A phenylalanine on a helix, with leucine and isoleucine neighbours, is the landmark of this site on an SRPBCC family protein from Actinomycetota. The binder is a nanobody (VHH). Every structure and change in binding described here is predicted, and none is measured.

Target sequence: MIIGTIEIDRPPAEVFAYLEELDRHSEWQGDLISSKIVSEGPVGVGTRATDTRKVPGGPREMTYEITEHDPPRKSSWQVLDGPVRGAGSVTVEPIGDGARSRVGVEFDLKGHGLGRLIAPFARRQAAREVPKAQAKLKEILERRAEGGSGERGGVSSPP

Starting nanobody: DVQLVESGGGLVQAGGSLRLSCAASGFTFSKYFMYWGRQAPGKGREWVSGINPNGDRAAYASSVKGRFTISRDNAKNTLYLQMNNLKPEDTALYYCVKISIVVVDVSGYPFLNPYWGQGTQVTVSS

Co-folded model of the target and the binder:
């Protein structure tokens, strides 16, 4: 089980809305080239998306399905194929007065068939990458507020 | 250049044994997961067995478990497959396979990049 937690100085609704923008996942996930919804309808349980990732030997695709969807608090996913398959969730919880969020990720990588040999290595590598991705997510979300929207007069600048 | 040279195949009666070897060169052998794959006539390639870099963990396809043993000698850059109690359905071209594993980001989805050797033929007569 891989677990990561970070505090982000933005309200839960803002954080969760950004996380739902699949085409922006490449901004904080370093190897991701694109993520595209391949199912019909609005994002929710049963939504399928295909990620294309840059790896040695050329781009590779994987497809996952959303298995829980409870905005702005939680989303869960499951990778549908391959020798090692990820499944997990992201949670967004309010901190204090609700102006800040605690973002948690919790997932596992399960080996199927001969992928069982590789899965422990993959888990260890993923554990090293999770803090880096969360730090990037925090940086992006907190910087977006610095860049401002048309609502600057009604919103305090972050520290 | 990466080279994987398999040997030890041949014709054997059902119930017999063979030991396959794979001489590896052109990369740091001890750093890589290694596999045996096979392709029977008219069928696709399938995985047979794999072993981790230091050789202390192995995995097997259900069809060969208990009959086949994978091993490696990192000092000799050699991968082995001991095949016992051979069956006609084990007839195939057997390949040594070097696996490069790429683990990316929070999804942790590992991509496998296999490099296949030339293969050695194993034929099991009934």
């Amino acid at each position: 089980m891989i677990i990561g937690t970070i505090e982000i100085d933005r309200p839960p609704a803002e954080v969760f809305a950004y996380l739902e923008e699949l085409d922006r996942h490449s901004e904080w996930q370093g190897d991701l080239i694109s993520s595209k919804i391949v199912s019909e309808g609005p994002v929710g349980v049963g939504t399928r998306a295909t990620d294309t990732r840059k790896v040695p030997g050329g781009p590779r695709e994987m497809t996952y399905e959303i298995t829980e969807h409870d905005p702005p608090r939680k989303s869960s996913w499951q990778v549908l194929d391959g020798p090692v398959r990820g499944a997990g969730s992201v949670t967004v919880e309010p901190i204090g007065d609700g102006a800040r969020s605690r973002v948690g990720v919790e997932f596992d990588l399960k080996g199927h068939g001969l992928g069982r040999l590789i899965a422990p290595f993959a888990r260890r590598q993923a554990a090293r990458e999770v803090p880096k991705a969360q730090a990037k997510l925090k940086e992006i979300l907190e910087r977006r507020a610095e860049g401002g929207s048309g609502e600057r007069g009604g919103v305090s600048s972050p520290p | 250049d990466v080279q994987l040279v398999e040997s030890g195949g041949g014709l054997v009666q059902a119930g017999g044994s063979l030991r396959l070897s794979c001489a590896a060169s052109g990369f740091t052998f001890s750093k890589y997961f290694m596999y045996w794959g096979r392709q029977a006539p008219g069928k696709g390639r399938e995985w047979v067995s794999g072993i981790n870099p230091n050789g202390d963990r192995a995995a097997y396809a259900s069809s060969v478990k208990g009959r086949f043993t994978i091993s490696r000698d990192n000092a000799k850059n050699t991968l082995y497959l001991q095949m016992n109690n051979l069956k006609p359905e084990d007839t195939a071209l057997y390949y040594c396979v070097k696996i490069s594993i790429v683990v990316v980001d929070v999804s942790g989805y590992p991509f496998l990049n296999p490099y296949w050797g030339q293969g050695t033929q194993v034929t099991v007569s009934s």

Numbering is sequential along each chain, not by an antibody scheme. Initially, the binder's CDR1 residues F33 and Y35 cover the target's helical patch of L114, L117, I118 and F121, while CDR3 reaches across nearby strands and loops. Each candidate mutates the template, meaning the best nanobody so far.

## Candidate 1

Q: What does N to T at position 113, in CDR3, do?

A: It is predicted to be neutral, so the template stays. Asparagine only grazes target P56, G57 and R60, and threonine is similarly peripheral. With so little contact, there is probably little to lose.

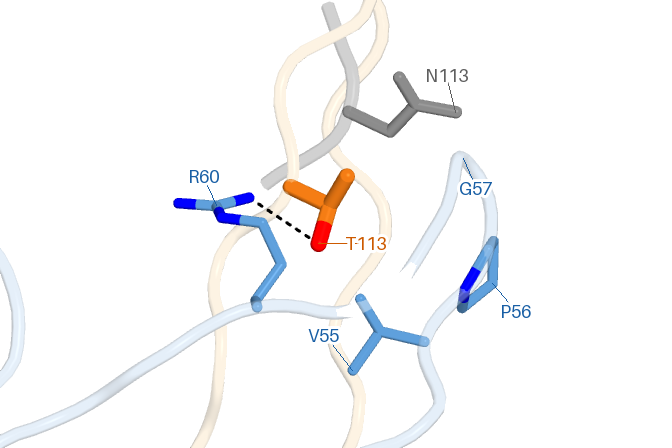
N to T at position 113, old side chain gray and new orange, with target V55, P56, G57 and R60 in blue. Throughout, dashed lines are the polar contacts of just the one model drawn; the text counts only contacts that most of the models share.

## Candidate 2

Q: How does P to I at position 110, in CDR3, fare?

A: Predicted binding is about unchanged, and proline stays. Isoleucine keeps the contacts with target V84 and A122 and adds target L109. Either nonpolar side chain seems to suit this spot.

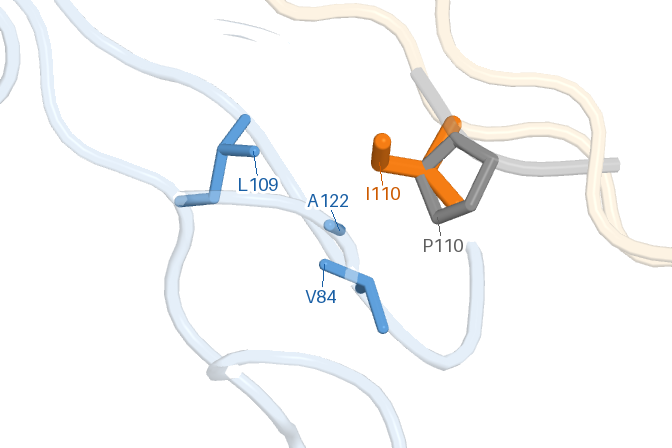
P to I at position 110, with target V84, L109 and A122.

## Candidate 3

Q: What follows from F to W at position 33 with Y to H at position 35?

A: A large predicted loss. The original CDR1 rings lie against the target's hydrophobic helix, but the mutant cannot be placed reliably. Tryptophan may be too bulky or histidine too polar, and their effects cannot be separated.

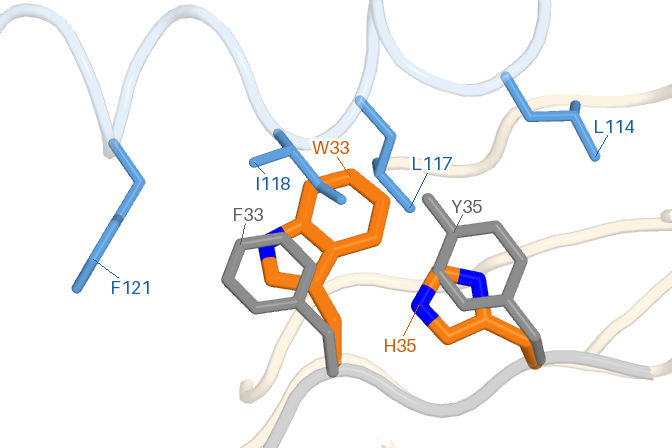
F to W at position 33 and Y to H at position 35, overlaid on the earlier pose, with target L114, L117, I118 and F121.

## Candidate 4

Q: And Y to Q at position 35, alone?

A: This is a poorer predicted binder. Tyrosine hydrogen-bonds to the backbone of target L114 and rests against L114, L117 and I118, whereas glutamine merely brushes L114. New contacts elsewhere apparently cannot replace the ring and its hydroxyl.

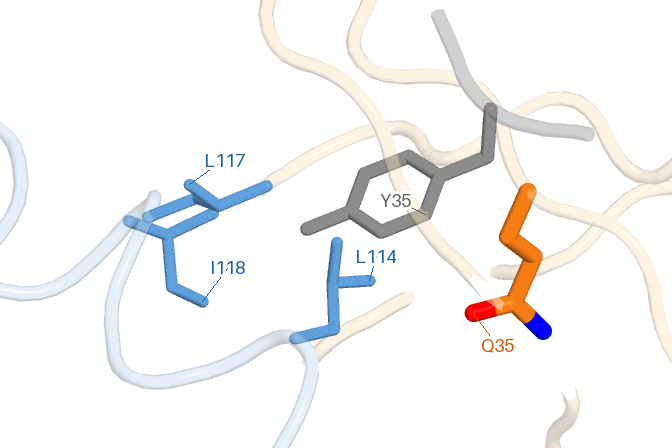
Y to Q at position 35, with target L114, L117 and I118.

## Candidate 5

Q: What about I to E at position 101 with L to A at position 112?

A: The pair is predicted to be deleterious. In CDR3, I101 meets target I118 and F121, and L112 meets target P83 and I118. No dependable pose emerges, but adding charge and removing bulk both plausibly suit this oily surface poorly.

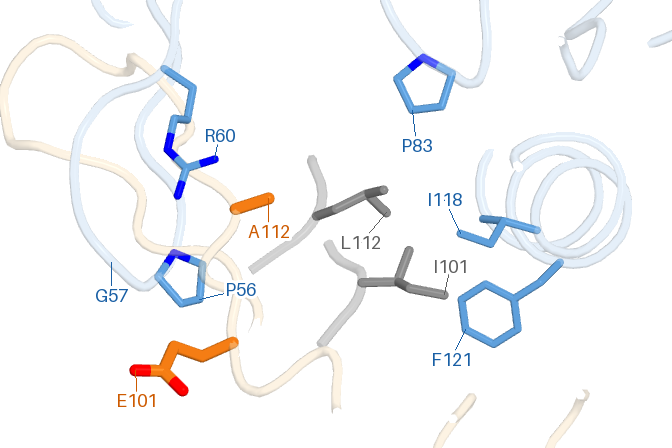
I to E at position 101 and L to A at position 112, overlaid on the earlier pose, with target P83, I118 and F121.

## Candidate 6

Q: What does L to E at position 112 do by itself?

A: It brings a predicted loss. Leucine's packing against target P83 and I118 disappears, as does its backbone hydrogen bond to target R60. Glutamate only skims target R60 and E61, forming no salt bridge that might compensate.

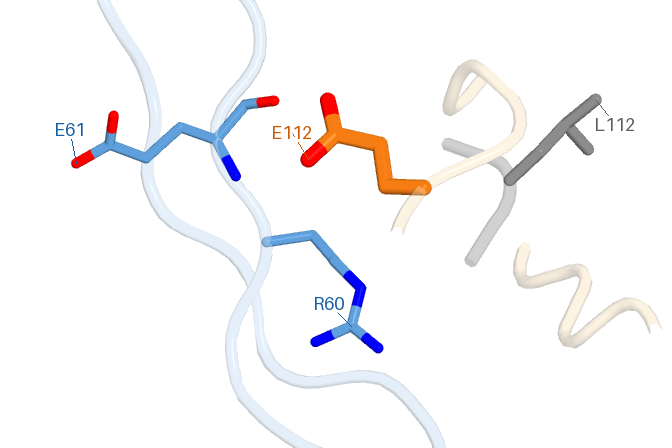
L to E at position 112, the old binder overlaid on the new pose, with target R60 and E61.

## Candidate 7

Q: How do Y to N at position 35 and I to V at position 101 fare together?

A: They make a poorer predicted binder. Valine still reaches target I118 and F121, while asparagine gives up tyrosine's hydrogen bond and packing on the helix. That points toward position 35, though neither mutation is isolated.

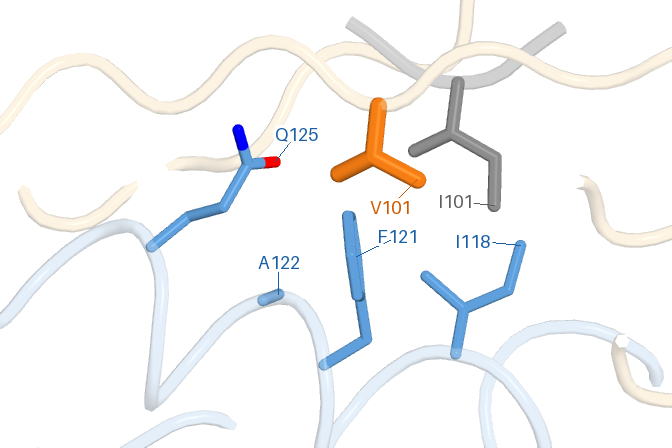
I to V at position 101, with target I118, F121, A122 and Q125.

## Candidate 8

Q: What comes of G to Y at position 50, in CDR2, with G to M at position 108, in CDR3?

A: The combination is predicted to be strongly deleterious. Binder G50 lightly touches target L117, and G108 lightly touches target L109 and A126. The mutant has no trustworthy pose, so crowding at either position is only a guess.

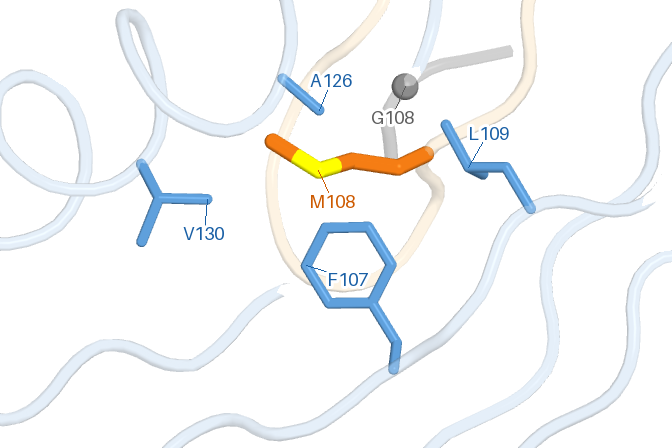
G to M at position 108, with target F107, L109, A126 and V130.

## Candidate 9

Q: What about Y to G at position 109, in CDR3?

A: A large predicted gain makes this the new template. Tyrosine lies against target M62 and V79, while glycine makes only faint contacts. The pose shifts: binder V106 leaves target W28 for A126, and binder V104 and D105 gain target V55 and R53 respectively. Removing the ring, or freeing the backbone, may let the whole loop settle better.

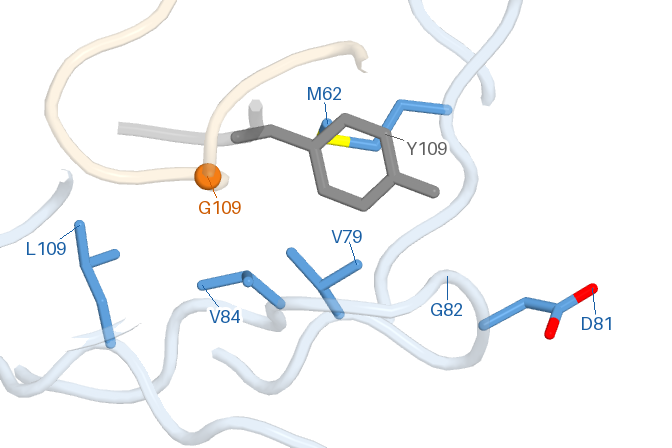
Y to G at position 109, with target M62, V79, V84 and L109.

## Candidate 10

Q: How does V to P at position 106, in CDR3, compare?

A: It is predicted to be beneficial and is carried forward. Both residues sit against target A126 and E129, so the contacts do not explain the gain. Proline restricts the backbone and may hold the loop in a favorable shape.

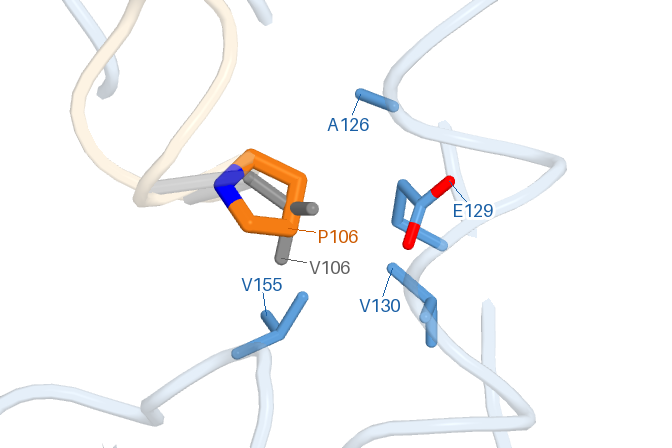
V to P at position 106, with target A126, E129 and V130.

## Candidate 11

Q: What follows from V to F at position 103 with G to E at position 108?

A: This is a better predicted binder, and both CDR3 mutations enter the template. Valine meets only target Q125, while phenylalanine also covers F121 and A122. Glutamate keeps glycine's backbone hydrogen bond with target G86, leans on target M62 and forms a salt bridge with target R53, although the target's like-charged D51 is close. The broader packing, the charge pair or both could be responsible.

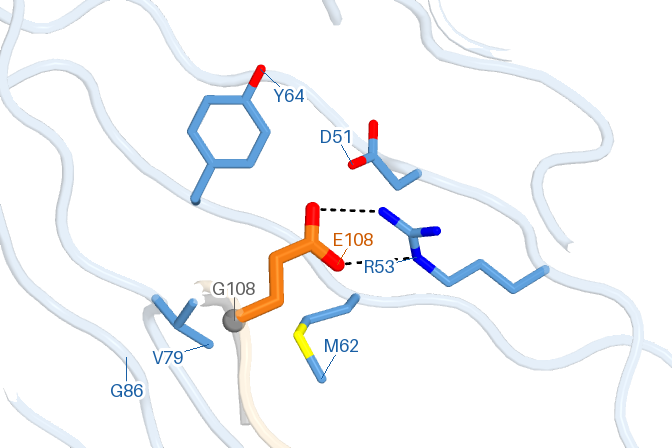
G to E at position 108, with target D51, R53, M62 and G86.

## Candidate 12

Q: What does G to R at position 50 do?

A: The predicted loss is large. Glycine just reaches target L117, and with arginine no reliable complex is modelled. A long, charged side chain probably fits badly beside that leucine, and lack of room would also fit the earlier tyrosine result.

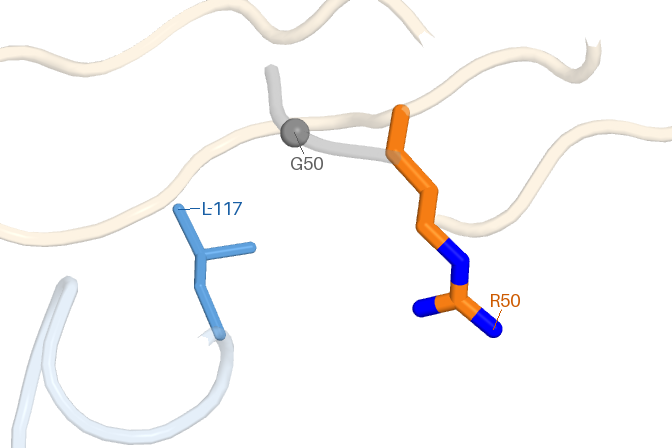
G to R at position 50, with target L117.

## Candidate 13

Q: And L to V at position 112?

A: It is predicted to be strongly deleterious. Leucine spans target P83 and I118, while valine keeps P83 but trades I118 for V84. Being hydrophobic seems insufficient here, and leucine's reach to the helix may matter.

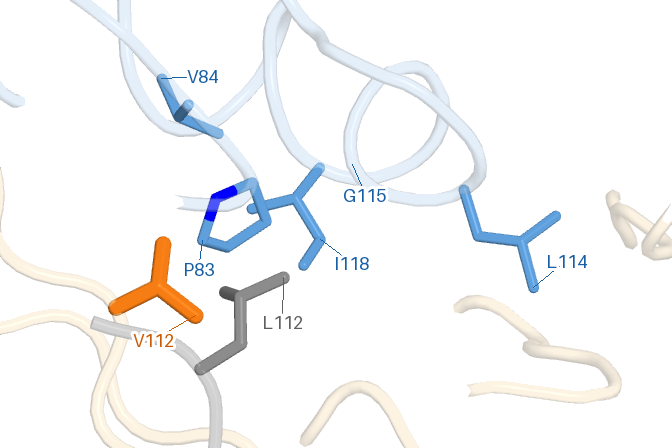
L to V at position 112, with target P83, V84 and I118.

## Candidate 14

Q: How does A to I at position 59, in CDR2, fare?

A: The mutation is predicted to be neutral and is not kept. Isoleucine adds target L114 to alanine's contact with L117. Meanwhile, binder Y35 loses its hydrogen bond to target L114 and its contact with I118, so the changes may cancel.

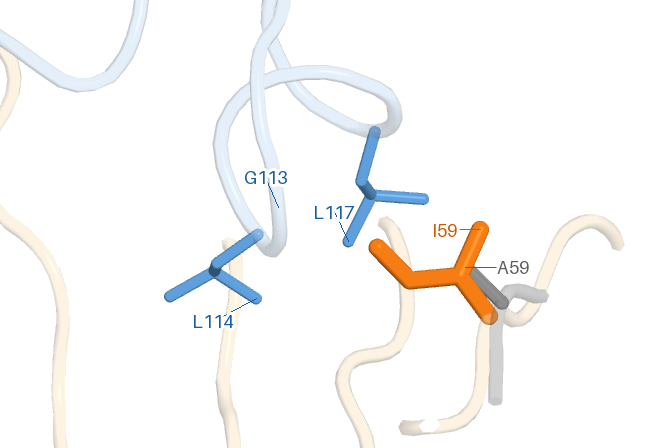
A to I at position 59, with target G113, L114 and L117.

## Candidate 15

Q: What about N to Y at position 113?

A: This is a much poorer predicted binder. In the current template, asparagine hydrogen-bonds to target R60 and the backbone of P56. Tyrosine instead lies against target V55, R60 and M62, the pose shifts, and binder Y35 loses its hydrogen bond. The ring may displace the binder in a way that the small threonine, tried on the starting design, does not.

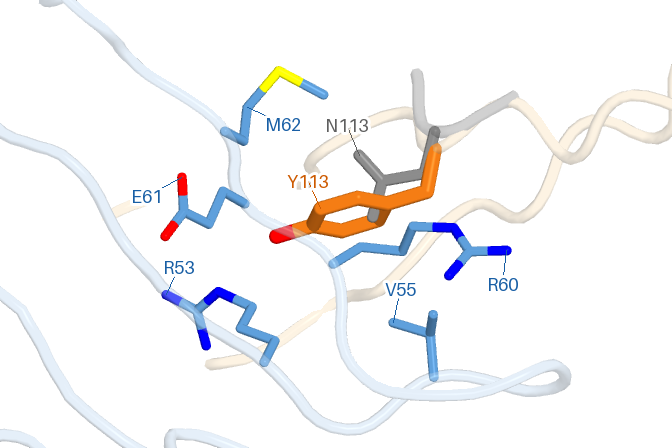
N to Y at position 113, the old binder overlaid on the new pose, with target V55, R60 and M62.

## Candidate 16

Q: What comes of Y to R at position 35 with L to D at position 112?

A: A large loss is predicted. Both original residues touch target I118, and the mutant's placement is uncertain. Charges probably suit this nonpolar patch poorly, though each mutation's share is unknown.

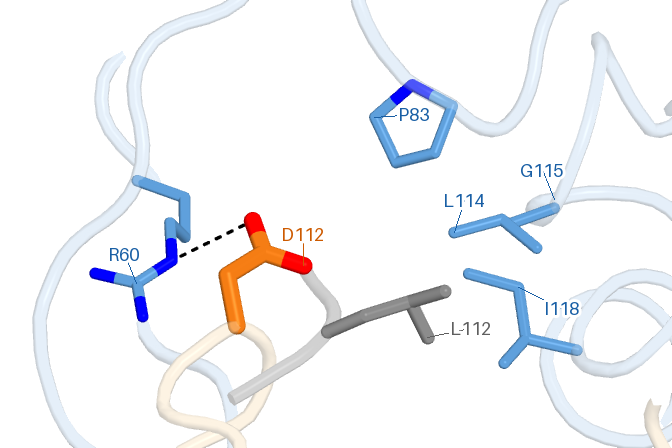
L to D at position 112, with target R60, P83, L114 and I118.

## Candidate 17

Q: How do I to A at position 99 and G to A at position 109 fare together?

A: This CDR3 pair is predicted to be strongly deleterious. Binder I99 only grazes target I118, and G109 grazes target M62, V84 and L109. These faint contacts do not explain the loss, and the mutant lacks a dependable pose. Isoleucine may support the loop, or position 109 may need glycine.

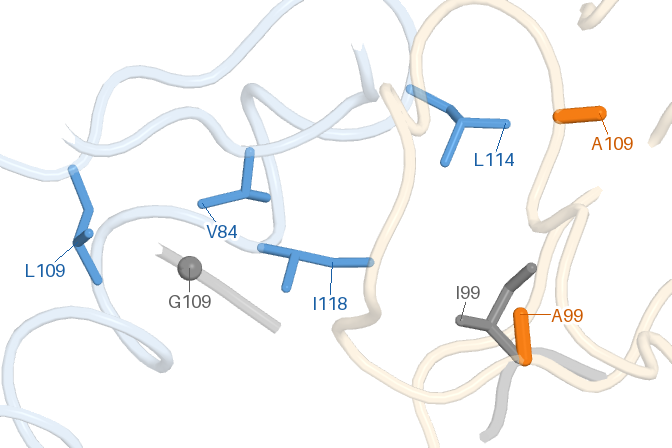
I to A at position 99 and G to A at position 109, overlaid on the earlier pose, with target V84, L109, L114 and I118.

## The resulting design

The best design is candidate 11, a far better predicted binder than the start. It carries V to F at position 103, V to P at position 106, G to E at position 108 and Y to G at position 109.

Final nanobody: DVQLVESGGGLVQAGGSLRLSCAASGFTFSKYFMYWGRQAPGKGREWVSGINPNGDRAAYASSVKGRFTISRDNAKNTLYLQMNNLKPEDTALYYCVKISIVFVDPSEGPFLNPYWGQGTQVTVSS

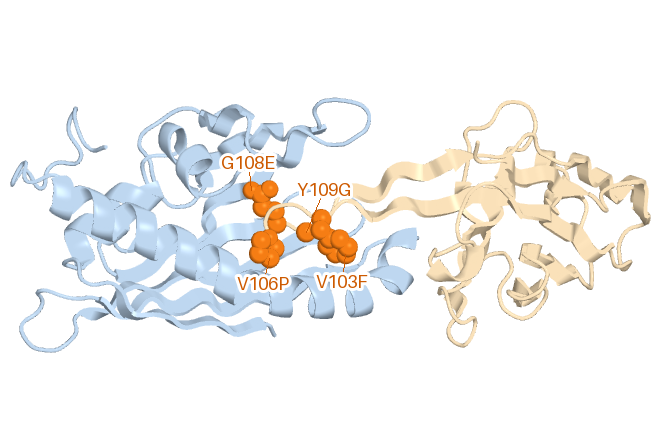
The final complex, target pale blue and binder pale orange, with side chains that differ from the start as orange spheres.

The predictions favor covering the target's hydrophobic helix with aromatic and aliphatic side chains: binder F33, Y35, W47, I101 and L112. Single mutations give the clearest support to tyrosine at 35 and leucine at 112.

Within CDR3, they favor glycine at 109, proline at 106 and, as a pair, phenylalanine at 103 beside target F121 and glutamate at 108 beside target R53. Binder F111 covers the target strands around R53 and M62, while the small, polar N113 supplies hydrogen bonds.

They disfavor charged or smaller polar residues against the helical patch, a shorter side chain at 112, and bulk at binder positions 50, 109 and 113.